Researcher: The target is tRNA-specific adenosine deaminase: MSDVELDHEYWMRHALTLAKRAWDEREVPVGAVLVHNHRVIGEGWNRPIGRHDPTAHAEIMALRQGGLVLQNYRLLDTTLYVTLEPCVMCAGAMVHSRIGRVVFGARDAKTGAAGSLIDVLHHPGMNHRVEIIEGVLRDECATLLSDFFRMRRQEIKALKKADRAEGAGPAV

The starting nanobody, numbered sequentially along its chain, is: QVQLQESGGGLVQPGGSLRLSCAASGSDFSKTVMGWYRQPPGKQREWVATIFTKGNTAYADSVKGRFAISRDNAKNTVYLQMNDLKPEDTAVYYCNADYSSGDSWGQGTQVTVSS

Modeller: All structures and binding changes here are computed rather than measured.

Researcher: Does the binder edit D98E/Y99V leave binding intact?

Modeller: Yes, predicted binding is essentially untouched. Binder residue 98 trades a salt bridge with target R21 for bridges to R47 and R51, plus a hydrogen bond to Q65. That may offset losing the tyrosine's contacts with target E43 and Q65. The starting design remains the template.

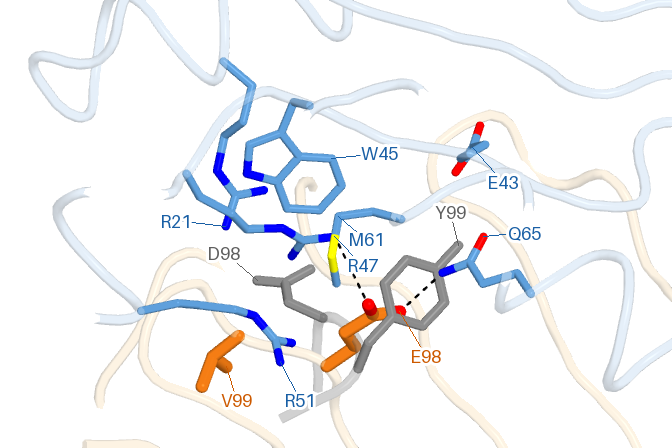
D98E/Y99V near target R21, R47, R51 and Q65, with old side chains gray, new ones orange and target residues blue. The close-ups each come from a single predicted structure, whose polar contacts are dashed; the text counts only contacts that most of the models share.

Researcher: Would T53H/D98S be a gain or a loss?

Modeller: A large predicted loss. The threonine hydrogen-bonds to target E43 through both backbone and side chain, and the aspartate pairs with target R21. The variant has no reliable pose, and either edit could be responsible.

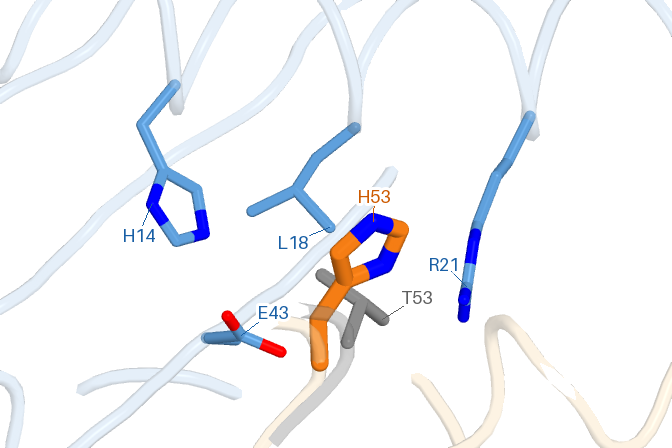
T53H near target H14, R21 and E43.

Researcher: True or false: F52I/T57I/Y99F/S101E would boost affinity.

Modeller: False; predicted affinity falls sharply. Binder F52 lies across target V40 through E43, and Y99 hydrogen-bonds to the target's E43 backbone. Disturbing either could be costly, but the new contacts are uncertain.

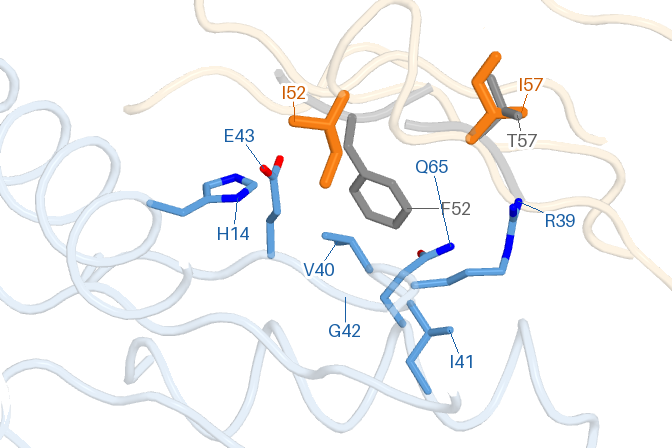
F52I/T57I laid onto the template's pose, near target R39 through E43.

Researcher: Claim: Y99F alone and the template bind about equally. True or false?

Modeller: False; the variant is predicted to bind far worse, with no dependable pose. Removing the hydroxyl probably costs the bond to target E43. Valine also lacks it, yet is tolerated alongside D98E, perhaps through that edit's new contacts.

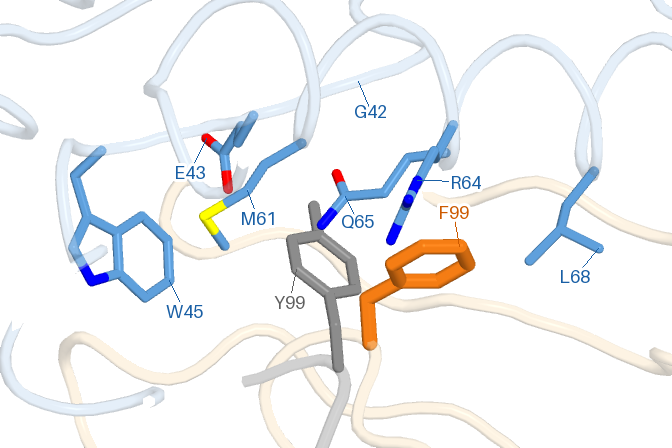
Y99F near target E43, W45 and Q65.

Researcher: Does T53K reduce binding?

Modeller: Yes, greatly, in the prediction. Lysine might seem suited to acidic target E43, but its long chain probably cannot reproduce threonine's close hydrogen bonding. There is no trustworthy pose to confirm this.

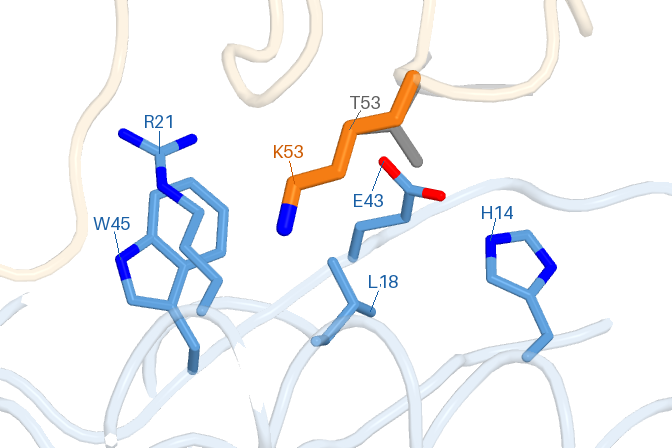
T53K laid onto the template's pose, near target R21 and E43.

Researcher: Is V33H/F52W worse at binding than the template?

Modeller: Yes, far worse as modelled. Binder V33 rests against target W45, and F52 covers the target strand around G42. Larger rings may crowd these sites, though the variant's placement is unresolved.

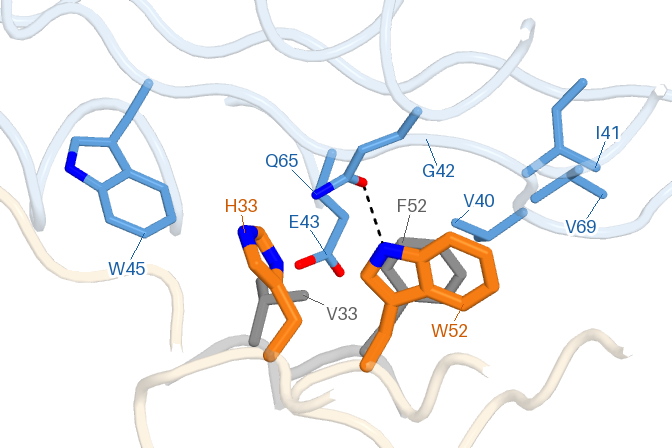
V33H/F52W near target V40, G42 and W45.

Researcher: Does D98A/Y99F leave binding intact?

Modeller: No, it severely impairs predicted binding, leaving no clear pose. Alanine cannot form the salt bridge to target R21, but Y99F is already damaging alone, so the alanine's share is unknown.

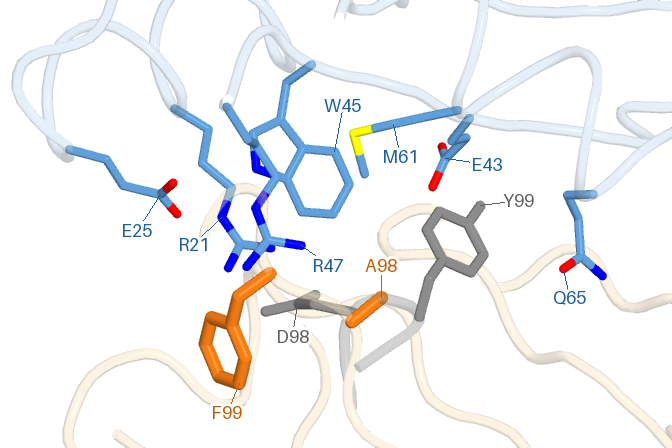
D98A/Y99F laid onto the template's pose, near target R21, E43 and R47.

Researcher: Would F52T/D98V be a gain or a loss?

Modeller: A large computed loss. The edits remove the ring covering target V40 through E43 and the charge facing target R21. Either could matter, and the new contacts cannot be established.

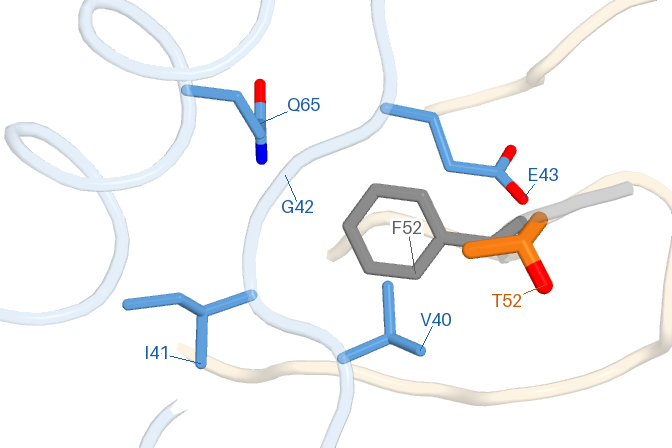
F52T laid onto the template's pose, near target V40 through E43.

Researcher: True or false: V33I/S101R would boost affinity.

Modeller: True, predicted affinity rises, and this becomes the template. Isoleucine keeps valine's contact with target W45 and also reaches E43. Arginine, like serine, only grazes the target around R51. Fuller packing is a plausible cause, but this step isolates neither edit.

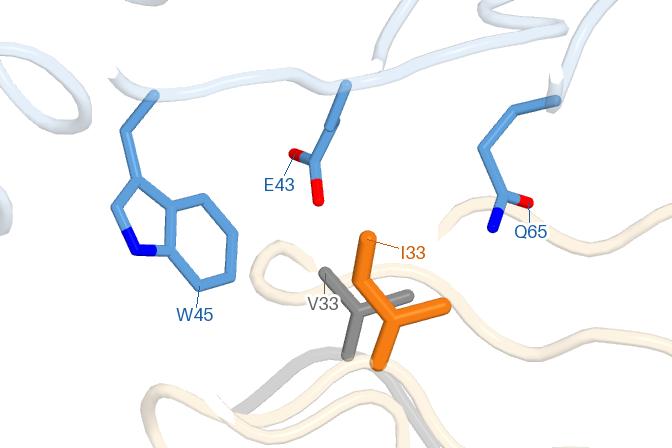
V33I near target E43, W45 and Q65.

Researcher: Claim: I33P/N56G/D98E/G102S binds about as well as this template. True or false?

Modeller: False; it is predicted to bind worse. Proline keeps target W45 but loses E43, and glycine gives up target V40. The template's D98 now bridges target R47 and R51 and bonds to Q65, whereas glutamate keeps only the bridges. Binder Y99 and S100 also lose hydrogen bonds, so the cost may be shared.

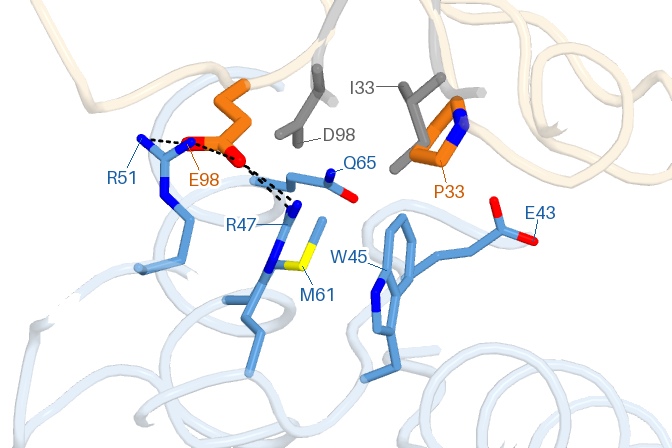
I33P/D98E near target W45, R47, R51 and Q65.

Researcher: Does K31Y reduce binding?

Modeller: No, predicted binding holds, and the template stays. Tyrosine retains the packing and backbone hydrogen bond with target R21 but loses the salt bridge to target D24, suggesting that bridge is dispensable.

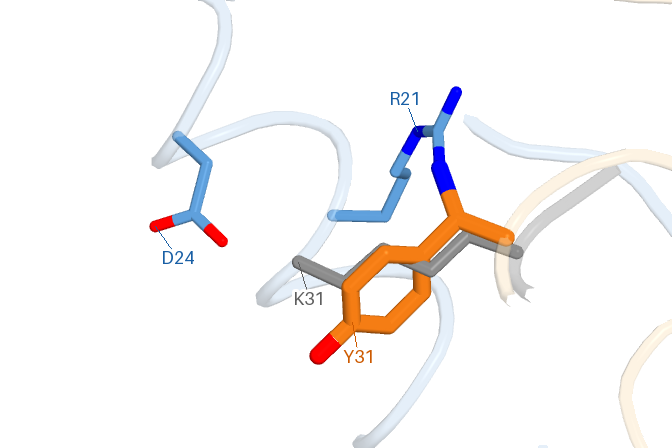
K31Y near target R21 and D24.

Researcher: Is K31R worse at binding than the template?

Modeller: No, it is predicted to be better, and it is carried forward. Arginine keeps lysine's contacts with target R21 and D24, despite bringing its positive charge close to R21's. The contacts alone do not explain the gain.

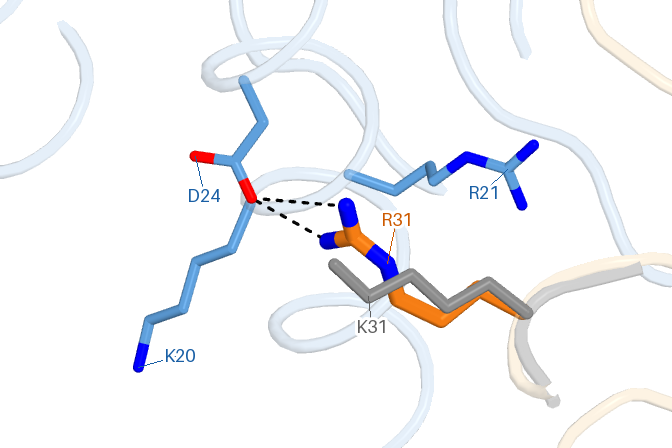
K31R near target K20, R21 and D24.

Researcher: Does R31K/I33A leave binding intact?

Modeller: No, modelled binding drops steeply. Lysine keeps only the backbone bond to target R21, while alanine loses the packing against target E43 and W45. Beyond undoing the previous step, this probably leaves a gap beside the target's tryptophan.

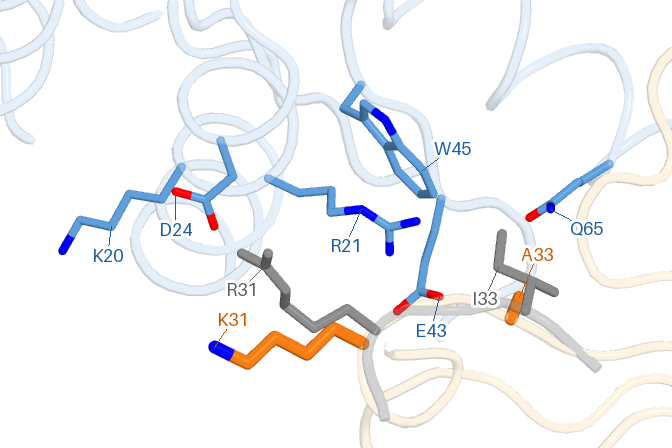
R31K/I33A near target R21, D24, E43 and W45.

Researcher: Would K54Q be a gain or a loss?

Modeller: Neither, by prediction, so the template stands. Both side chains lean on target H14. Glutamine adds a hydrogen bond to target T17, perhaps worth little because such bonds compete with water.

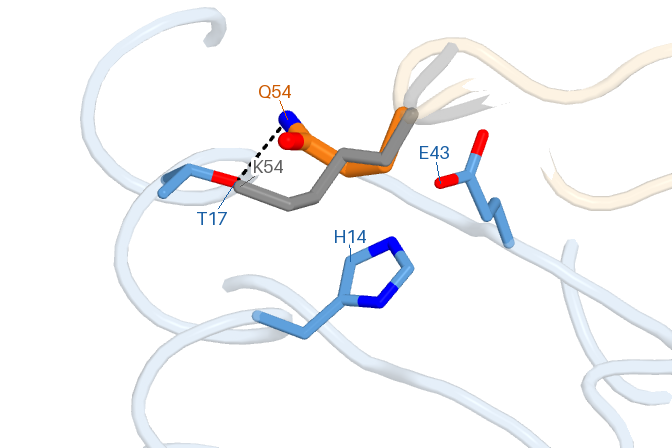
K54Q near target H14, T17 and E43.

Researcher: True or false: G102L would boost affinity.

Modeller: False; expected affinity goes down. Glycine brushes target R51, while leucine finds no lasting contact. Binder D98 shifts from target R51 and Q65 toward R21 and W45, suggesting that the added bulk rearranges the binder's CDR3 loop.

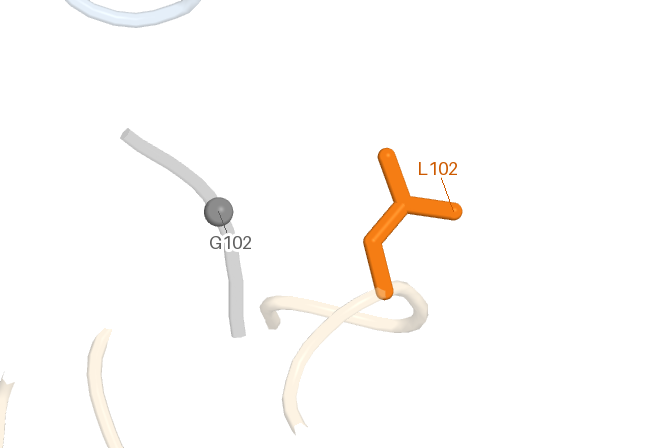
G102L, with the old binder laid onto the new pose.

Researcher: Claim: R31Y/K54Q/S100H/D103E and the template bind about equally. True or false?

Modeller: False; the variant is predicted to bind better and becomes the template. Histidine keeps serine's bonds to target W45 and R51, swaps one to E25 for one to E27, and nestles against E25, E27 and R47. Binder G102 gains a backbone bond to target R51. These gains may outweigh the salt bridges lost from binder 31 to target D24 and from binder 103 to target R51, though no edit can take sole credit.

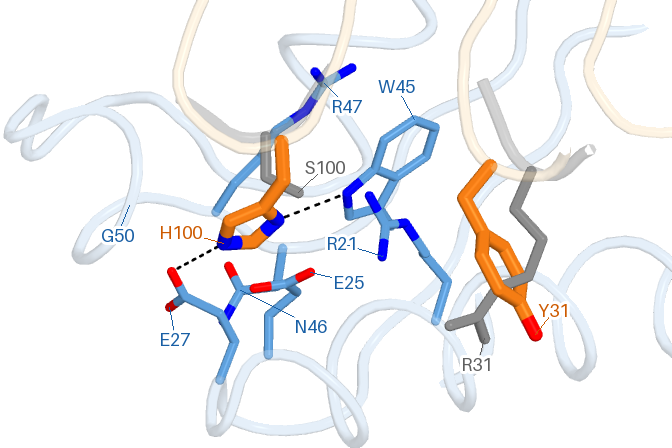
R31Y/S100H near target R21, E25, E27, W45 and R47.

Researcher: Does G102R reduce binding?

Modeller: Yes, predicted binding falls greatly. Glycine's backbone bond to target R51 gives way to a glancing contact, and binder D98 loses its bond to target Q65. As with leucine, the loop may need glycine's small size or flexibility, and repulsion from target R51 could add to the cost.

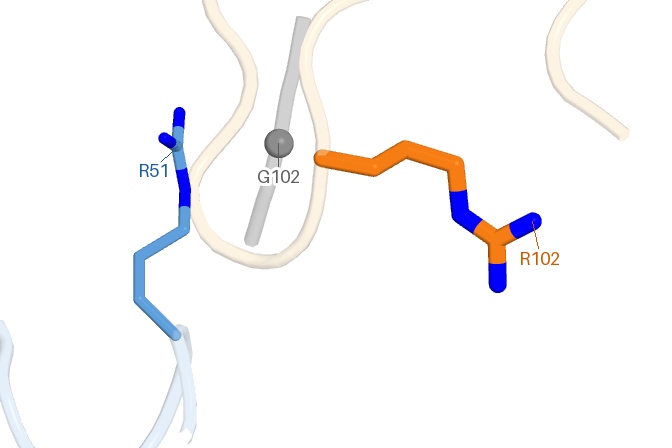
G102R near target R51.

Researcher: Which design is best overall?

Modeller: The one carrying K31Y/V33I/K54Q/S100H/S101R/D103E, predicted to bind far better than the start, with a confidently modelled interface: QVQLQESGGGLVQPGGSLRLSCAASGSDFSYTIMGWYRQPPGKQREWVATIFTQGNTAYADSVKGRFAISRDNAKNTVYLQMNDLKPEDTAVYYCNADYHRGESWGQGTQVTVSS

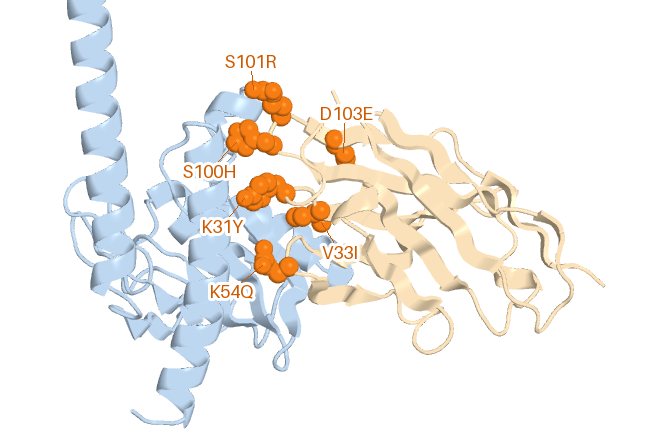
The final complex, with the target pale blue, the binder pale orange and side chains that differ from the start as orange spheres.

Researcher: What does this target want from a binder?

Modeller: In the binder's CDR2, the predictions favor phenylalanine at 52 over target V40 through E43, and a small hydrogen-bonding threonine at 53 for E43. In CDR1, they favor hydrophobic isoleucine at 33 against target W45, and arginine or tyrosine at 31 alongside target R21. Binder framework aromatics Y37 and W47 cover the target helix around L68.

In CDR3, they favor an acid at 98 facing target R47 and R51, tyrosine at 99, histidine at 100 among target E25, E27 and W45, and glycine at 102. Binder R101 ends up paired with target E25.

They disfavor lysine at binder 53, phenylalanine at 99 and bulky residues at 102. Replacing binder F52 or shrinking I33 also looks risky, though that evidence comes only from combined edits.